# Editing a minibinder against YvoF

Our target was the putative acetyltransferase YvoF.

Target sequence: MRRVERHRTEPINSLWFWYKTVNPLRAVFNFIVIYTARFVPFLPLKNSMYRLTGMKVGKNVSIGLMAMFDIFFPELIEIGDNTIIGYNSTILAHEYMVKEWGKGKVVIGKDVTIGTNVTILPGVIIGNGSTVSACSLVNRDVPDYAFVGGIPIKPLK

Starting minibinder: RYRDAPENGDGTEASVRAWFRRYSRLSRAELEAYFDSPAGRREFARLWGLDEEDYQFMREAYLQ

Structure prediction before any mutation:
Amino acid sequence: MRRVERHRTEPINSLWFWYKTVNPLRAVFNFIVIYTARFVPFLPLKNSMYRLTGMKVGKNVSIGLMAMFDIFFPELIEIGDNTIIGYNSTILAHEYMVKEWGKGKVVIGKDVTIGTNVTILPGVIIGNGSTVSACSLVNRDVPDYAFVGGIPIKPLK
Amino acid sequence: RYRDAPENGDGTEASVRAWFRRYSRLSRAELEAYFDSPAGRREFARLWGLDEEDYQFMREAYLQ
């Protein structure tokens, strides 16, 4: 239930070919900006820093300290207006495995609450007004206004 | 090879977001009828594929 564009690789693990999947200078720039933004407490500045990498960050987005975003394809991450992302959460738009690598767009809707220590895998859509509980693994689409959590996520009541 | 197995569905961002919007407006009874119908099951499979855990996750999330 994830929209991930996958590519097979041989004969060694796919991460050794990372330089063929992304411009290395762009990746270094993205890393410096995204890593530094983790420690910036001023939300308007932080949001502008993420937008410099090509990440789509809506109006009034609040991103907690220590949040980490995909440095290879930040332009594949979209965060809707008024959304909150909790401390130390990780949003990924790529994955590397031994025999393949993949990339997938992550869409976080508007008015979404993402808890602390949440990991979001590539290729998911998190619907508007939904809530993802702390310490969750988002491995599938979350419908609008749903409340989910766990490893992997399940509906909560 | 590009992964496009039937089990993963063909849902695009636009089609999935439209589906979310359409079904977020329904009553509980309407949602139950949808998820329990053969037509609802086929539409779900087209967007997200055939995995029963994915189907039950979506059903339970809407019926919270």
């Amino acid at each position: 239930m994830r929209r991930v564009e996958r590519h097979r690789t041989e004969p060694i693990n796919s991460l050794w070919f990372w330089y063929k999947t992304v411009n290395p200078l762009r990746a270094v720039f993205n890393f410096i900006v995204i890593y530094t933004a983790r420690f910036v407490p001023f939300l308007p500045l932080k949001n502008s820093m993420y937008r410099l990498t090509g990440m789509k960050v809506g109006k009034n987005v609040s991103i907690g300290l220590m949040a980490m975003f995909d440095i290879f394809f930040p332009e594949l991450i979209e965060i809707g207006d008024n959304t909150i992302i909790g401390y130390n959460s990780t949003i990924l738009a790529h994955e590397y495995m031994v025999k393949e690598w993949g990339k997938g767009k992550v869409v976080i809707g508007k008015d979404v609450t993402i808890g602390t220590n949440v990991t979001i895998l590539p290729g998911v859509i998190i619907g508007n007004g939904s809530t993802v509980s702390a310490c969750s693994l988002v491995n599938r689409d979350v419908p609008d206004y749903a409340f989910v959590g766990g490893i992997p996520i399940k509906p909560l009541k | 090879r590009y992964r496009d197995a039937p089990e993963n569905g063909d849902g695009t961002e636009a089609s999935v977001r439209a589906w979310f919007r359409r079904y977020s407006r329904l009553s509980r009874a309407e949602l139950e009828a949808y998820f329990d119908s053969p037509a609802g099951r086929r539409e779900f499979a087209r967007l997200w594929g055939l995995d029963e855990e994915d189907y039950q996750f979506m059903r339970e999330a809407y019926l919270q």

All structures and effects here were computed rather than measured, with each effect obtained by comparing how a structure prediction model rated the interfaces.

## R1W/F57L/E60M

We began with R1W/F57L/E60M, which was predicted to impair binding severely. In the starting binder, F57 on helix 4 lay against target R140, V148, I153, K154 and P155. Binder E60 also met P155, while R1 only grazed target R6. The variant could not be placed reliably on the target. Losing the broad aromatic ring was a plausible cause, though it was not tested alone.

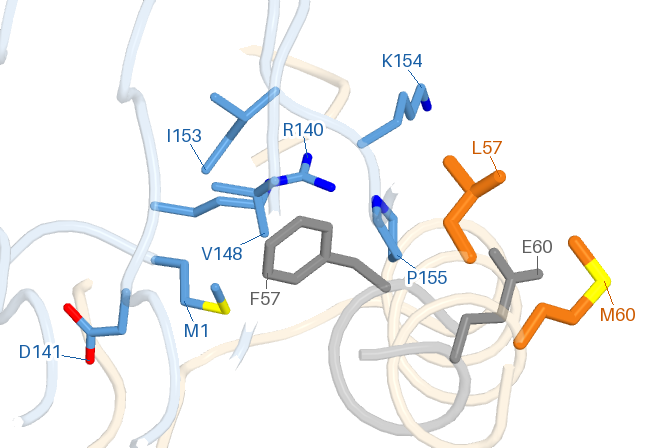
F57L/E60M overlaid on the earlier pose near target R140, V148 and P155, with old side chains gray, new ones orange and target residues blue. Only one of the repeated predictions is pictured each time, with dashes for its possible hydrogen bonds; only those that persist from model to model count as bonds in the text.

## D54V/A61W/Q64V

For D54V/A61W/Q64V, the predicted effect was strongly negative. Binder D54 had formed a salt bridge with target R140, A61 had rested on target P143 and P155, and the terminal Q64 had hydrogen-bonded to the backbone of target F147. No dependable pose emerged. Valine could supply neither polar interaction, and tryptophan may have crowded the prolines.

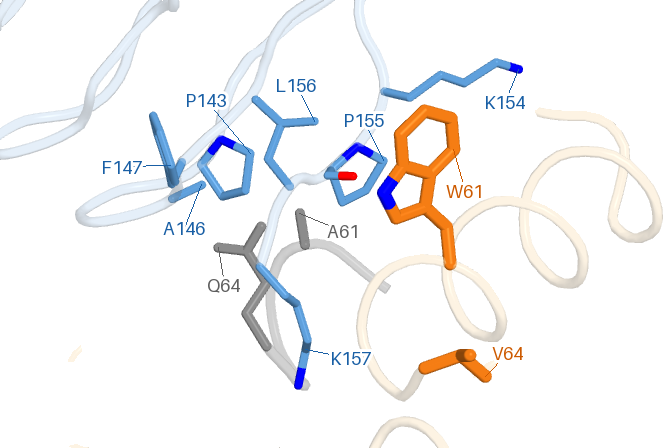
A61W/Q64V overlaid on the earlier pose, beside target P143, F147 and P155.

## A14E/Y23H/W48Y

Next came A14E/Y23H/W48Y, which was predicted to improve binding. On helix 3, tyrosine preserved the tryptophan's contact with target M1 and its hydrogen bond to target D141, and it also packed against D141. Elsewhere, binder E53 gained a salt bridge to target R140, and D54 a hydrogen bond to the backbone of M1.

Perhaps the smaller ring let this region settle more closely. Positions 14 and 23 on helix 1 had no consistent target contact before or after, but could have helped indirectly. With all three edits, this variant became the parent sequence.

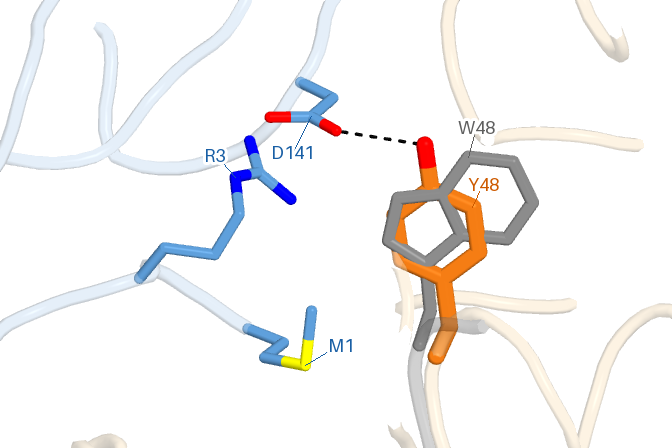
W48Y with target M1, R3 and D141.

## A5L/D54E

A5L/D54E had a negative predicted effect and was set aside. The new loop leucine only brushed target R2 and R3. Glutamate at 54 retained the bonds to target M1 and R140 and added packing against R140. However, binder R17 lost a hydrogen bond to target N128, and the E53 backbone lost one to R140. The longer acid may have kept its partners at the cost of shifting the binder.

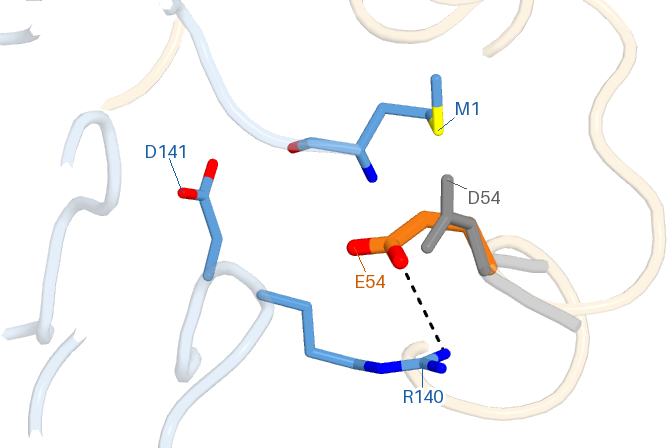
D54E with target M1, R140 and D141.

## R3G/A5L/V16Y

We then saw R3G/A5L/V16Y, predicted to impair binding greatly. Binder R3 and A5, in the opening loop, had made little or no contact, whereas V16 on helix 1 had sat against target I125. The variant's placement was uncertain, so we could only infer that tyrosine might be too bulky for the valine's space.

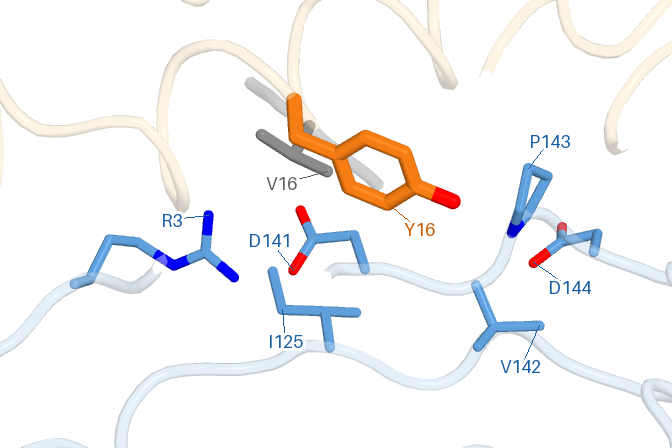
V16Y near target I125, V142 and P143.

## R1W/G11Q/E13M

With R1W/G11Q/E13M, the predicted effect was large and negative. E13 on helix 1 had paired with target K105 and lain against V107 and I125, despite the like charge of target E78 nearby. Methionine spread over more of this surface but gave up the salt bridge. Binder R17 gained packing on V107 and I125 while losing its bond to target N128, and positions 1 and 11 remained peripheral. Extra nonpolar contact apparently did not replace the polar links.

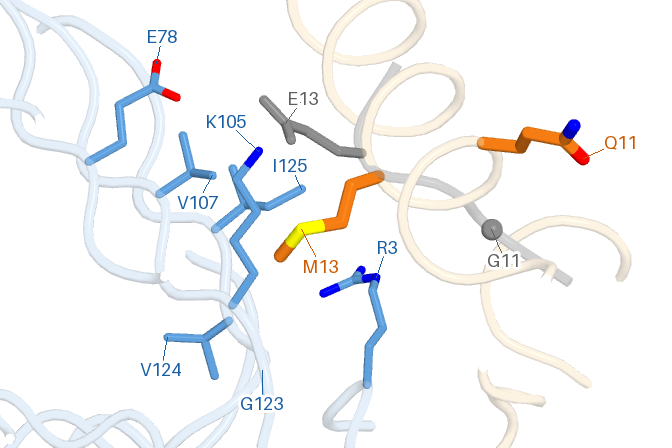
G11Q/E13M with target E78, K105, V107 and I125.

## R3G/V16Y

The pair R3G/V16Y was predicted to impair binding sharply. Like the earlier variant containing these edits, it had no trustworthy pose, so A5L was not needed for the damage. Because binder R3 had only skimmed target R6 while V16 packed against target I125, the enlarged side chain at 16 was the likelier cause.

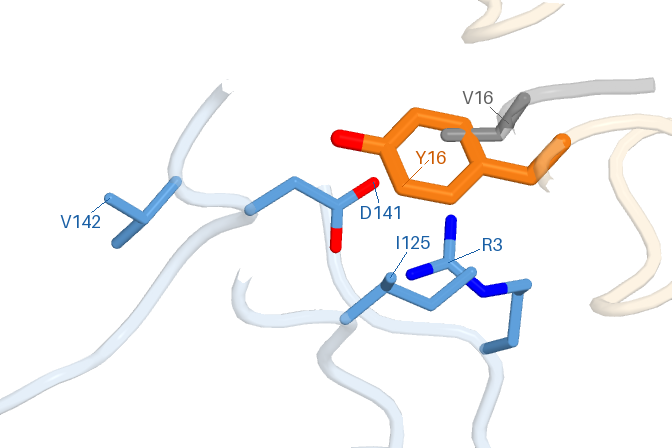
V16Y beside target R3, I125, D141 and V142.

## Y2P/F20M

Y2P/F20M left predicted binding about the same, and the parent sequence stayed. F20 on helix 1 had covered target I125, G127, V142, P143 and D144. Methionine still reached I125 and P143 and added D141, while proline removed a marginal loop contact with target R6. Binder R17 again traded its hydrogen bond for packing. A flexible hydrophobic chain seemed able to stand in for the ring here.

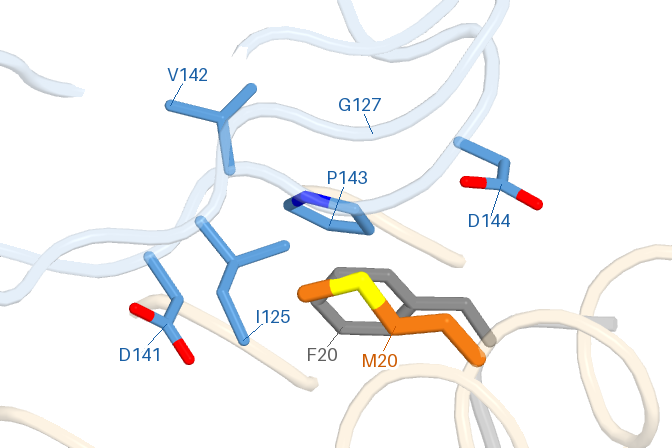
F20M with target I125, D141 and P143.

## G11Q/F20W/F57L

G11Q/F20W/F57L had a strongly negative predicted effect. Binder G11 had scarcely reached target R3, but the two phenylalanines had each covered a broad patch, F20 around target I125 and P143, and F57 around target V148 and P155. With one enlarged and the other shortened, the binder's position was no longer clear. F57L had now appeared in two badly affected variants, which made it a suspect, although the tryptophan or the loss of a flexible loop glycine could also have mattered.

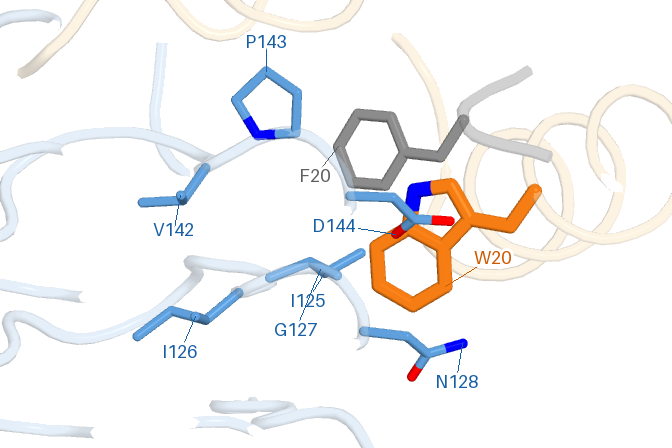
F20W near target I125, G127, N128 and P143.

## R3K/D4S/E13D

Then came R3K/D4S/E13D, predicted to impair binding substantially. Neither new loop residue made lasting contact with the target. Aspartate at 13 kept the salt bridge to target K105, added one to target R3 and no longer sat close to target E78, but it lost the packing on target V107. The hydrogen bonds from binder R17 to target N128 and from the binder's E53 backbone to target R140 also disappeared.

Charge pairing alone therefore did not explain the result. The extra methylene of glutamate may have helped to seat helix 1, though we could not exclude an effect of the loop edits.

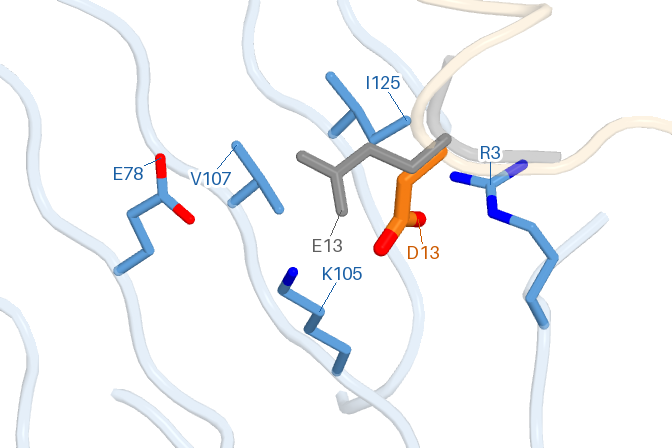
E13D with target R3, E78, K105, V107 and I125.

## F57E/E60Y

On helix 4, F57E/E60Y was predicted to impair binding severely. Both original residues had touched target P155, and F57 had also lain against the nonpolar V148 and I153 of the target. A glutamate at 57 could in principle have paired with target R140 or K154, but no credible pose supported that. More likely, a charge was a poor substitute for a ring on this partly hydrophobic patch. The tyrosine's share remained unknown.

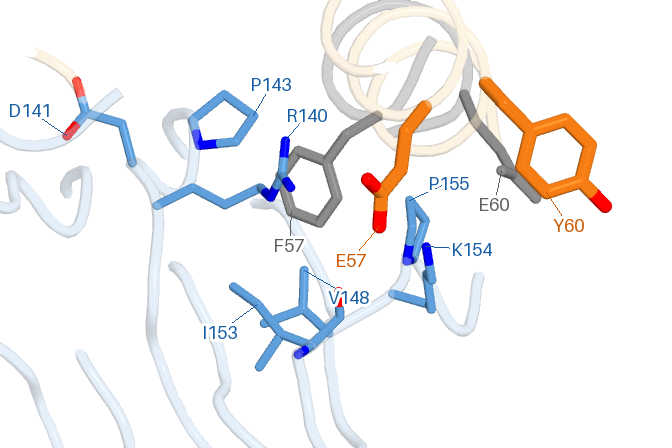
F57E/E60Y overlaid on the earlier pose, near target R140, V148, I153, K154 and P155.

## D4N/V16F/F57I

For D4N/V16F/F57I, we saw a large negative predicted effect. Binder D4 had no regular partner on the target, so the other positions offered the readier explanation. Phenylalanine put a ring where the compact V16 had met target I125, and isoleucine removed the ring that had covered target V148 and I153. Both sites stayed hydrophobic, yet the complex could not be modelled with confidence, suggesting that size and shape mattered at one or both.

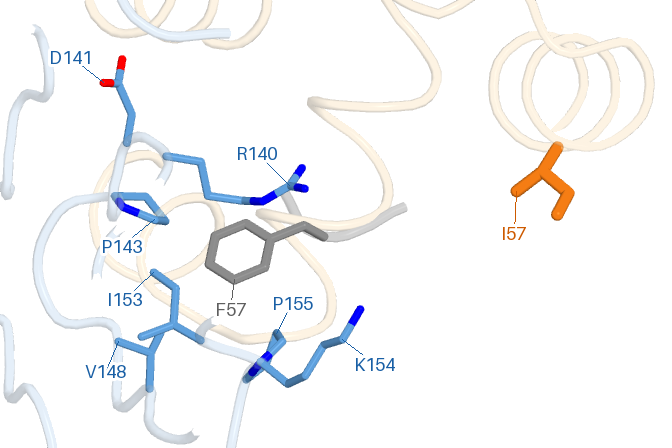
F57I overlaid on the earlier pose, beside target R140, V148, I153 and P155.

## E13L/F20Y

E13L/F20Y, both on helix 1, was predicted to impair binding greatly, and its pose was too uncertain for us to read new contacts. Leucine could not reproduce the salt bridge from binder E13 to target K105, a loss it shared with the earlier methionine. Tyrosine added a hydroxyl to a ring that had packed among target I125, G127 and V142, where a polar group may have lacked room or a partner. Either edit could have been responsible.

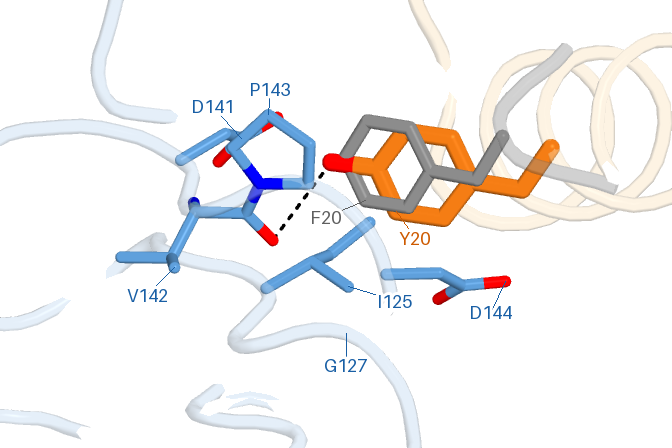
F20Y with target I125, G127, V142, P143 and D144.

## D54I/F57V

With D54I/F57V, the predicted effect was heavily negative. In the parent sequence, these neighbours on helix 4 had held target R140 in complementary ways, D54 through its charge and F57 through packing. D54 had also bonded to the backbone of target M1. Isoleucine offered neither polar link, and valine had much less surface than phenylalanine, which may together explain why no convincing arrangement was found.

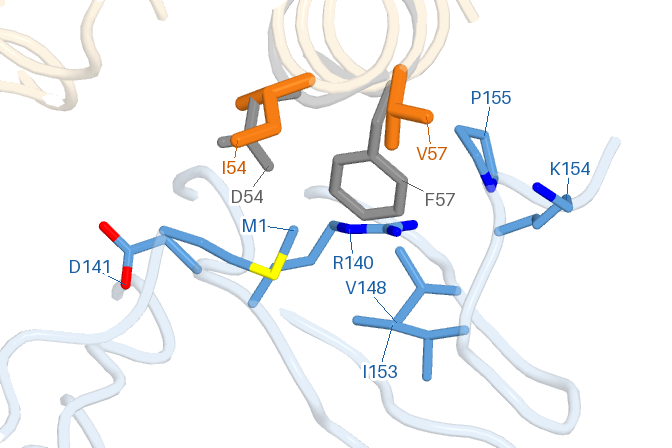
D54I/F57V with target M1, R140, V148, I153 and P155.

## E30D/L50E

The predicted effect of E30D/L50E was essentially neutral, and the edits were not carried forward. Binder position 30 on helix 2 and position 50 in a loop had no persistent contact with the target in either form. Even exchanging a hydrophobic leucine for an acid made little difference, presumably because it neither removed nor created an interaction across the interface.

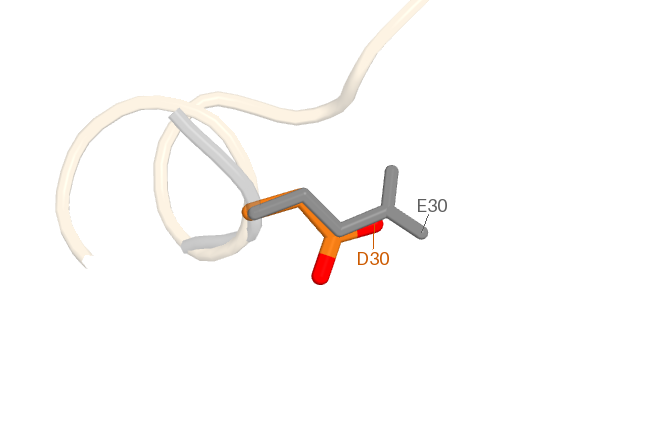
E30D on the binder, with no target residue near enough to be drawn.

## E13R/E53A

E13R/E53A was predicted to impair binding drastically. Each glutamate had formed a salt bridge, binder E13 with target K105 and binder E53, on helix 4, with target R140. Arginine at 13 might have suited the nearby target E78, but it also brought a positive charge toward K105, while alanine had no charge to offer R140. Without a reliable pose, our best inference was that losing these pairings loosened both helices from the target.

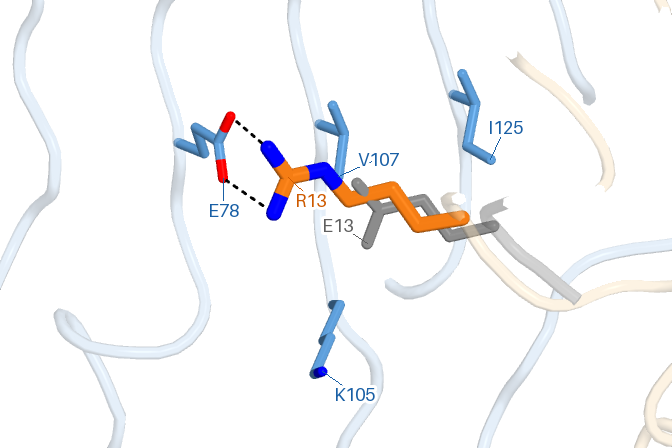
E13R with target E78, K105, V107 and I125.

## E14A/D54E

We next met E14A/D54E, whose predicted effect was strongly negative. The first edit restored the starting alanine at a site with no stable target contact. The second lengthened the acid that had bonded to target M1 and R140, and this time the binder's placement was doubtful.

Both variants carrying D54E had now fared worse, consistent with a preference for the shorter aspartate. The contacts did not explain why this loss was larger, although E14 may have had an indirect role, such as stabilizing helix 1.

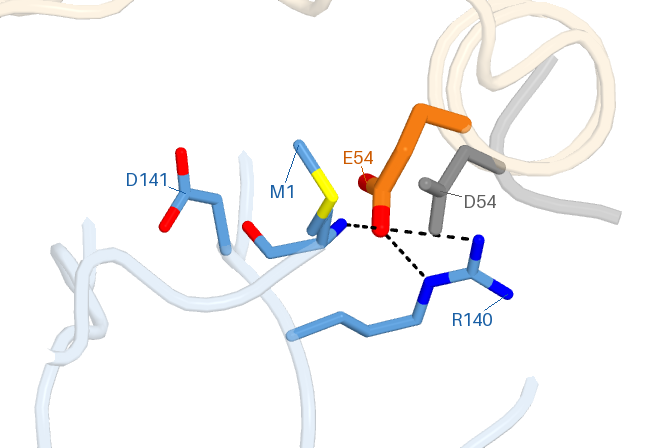
D54E beside target M1, R140 and D141.

## R3G/Y62F

R3G/Y62F was predicted to improve binding, and it became the parent sequence. Glycine removed the faint contact between binder R3 and target R6. On helix 4, phenylalanine packed against target P143 just as tyrosine had, so the contacts gave no clear reason for the gain. Dropping the hydroxyl may have suited the nonpolar proline, or removing a positive charge may have helped near the target's arginine-rich N-terminus. We could not separate the two edits, but the result pointed further toward V16Y as the problem in the earlier R3G variants.

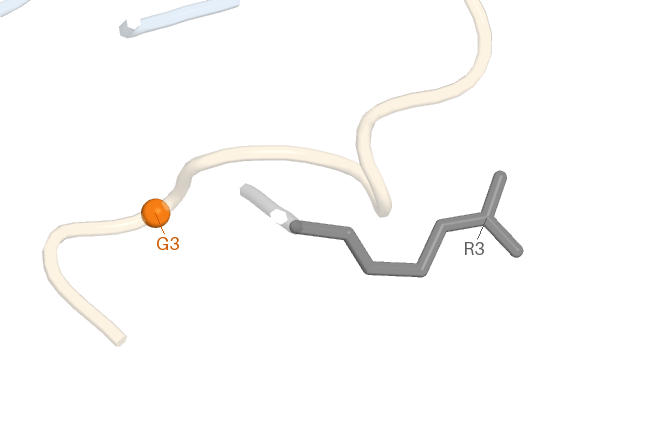
R3G with the old binder overlaid on the new pose, and no target residue close enough to be drawn.

## The final design and what YvoF wanted

The best design overall carried R3G/A14E/Y23H/W48Y/Y62F. Together, these edits were predicted to improve binding greatly over the starting minibinder, and the interface was modelled with confidence.

Final sequence: RYGDAPENGDGTEESVRAWFRRHSRLSRAELEAYFDSPAGRREFARLYGLDEEDYQFMREAFLQ

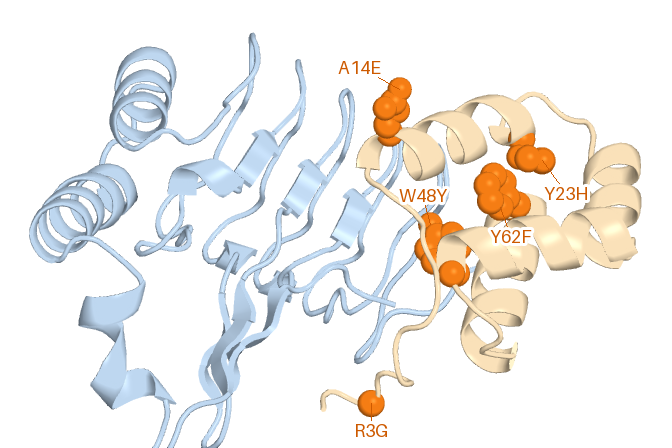
The whole final complex, with the target pale blue, the binder pale orange and the side chains that differ from the start as orange spheres.

The predictions favored a binder that gripped this target mainly with helices 1 and 4. On helix 1, that meant a glutamate at 13 to reach target K105 and V107, a compact valine at 16 against target I125, and an arginine at 17 paired with target E78. Position 20 suited phenylalanine, with methionine apparently tolerated, over target I125 and P143.

On helix 4, they favored E53 and the short acid D54 beside target R140, and phenylalanine at 57 across target V148, I153 and P155. Every variant that replaced F57 was predicted to bind far worse, though each also carried other edits. Binder M58, E60, the small A61 and F62 covered the target's prolines 143 and 155. Hydrogen bonds from binder Y48 to target D141, and from binder Q64 to the backbone of target F147, added to this grip.

The predictions argued against aromatic bulk at 16, smaller or charged side chains at 57, and removing or even resizing the acids at 13 and 54. What they favored was keeping those central residues intact, with the gains coming in variants that combined slightly smaller aromatics at 48 or 62 with edits outside the main contact surface.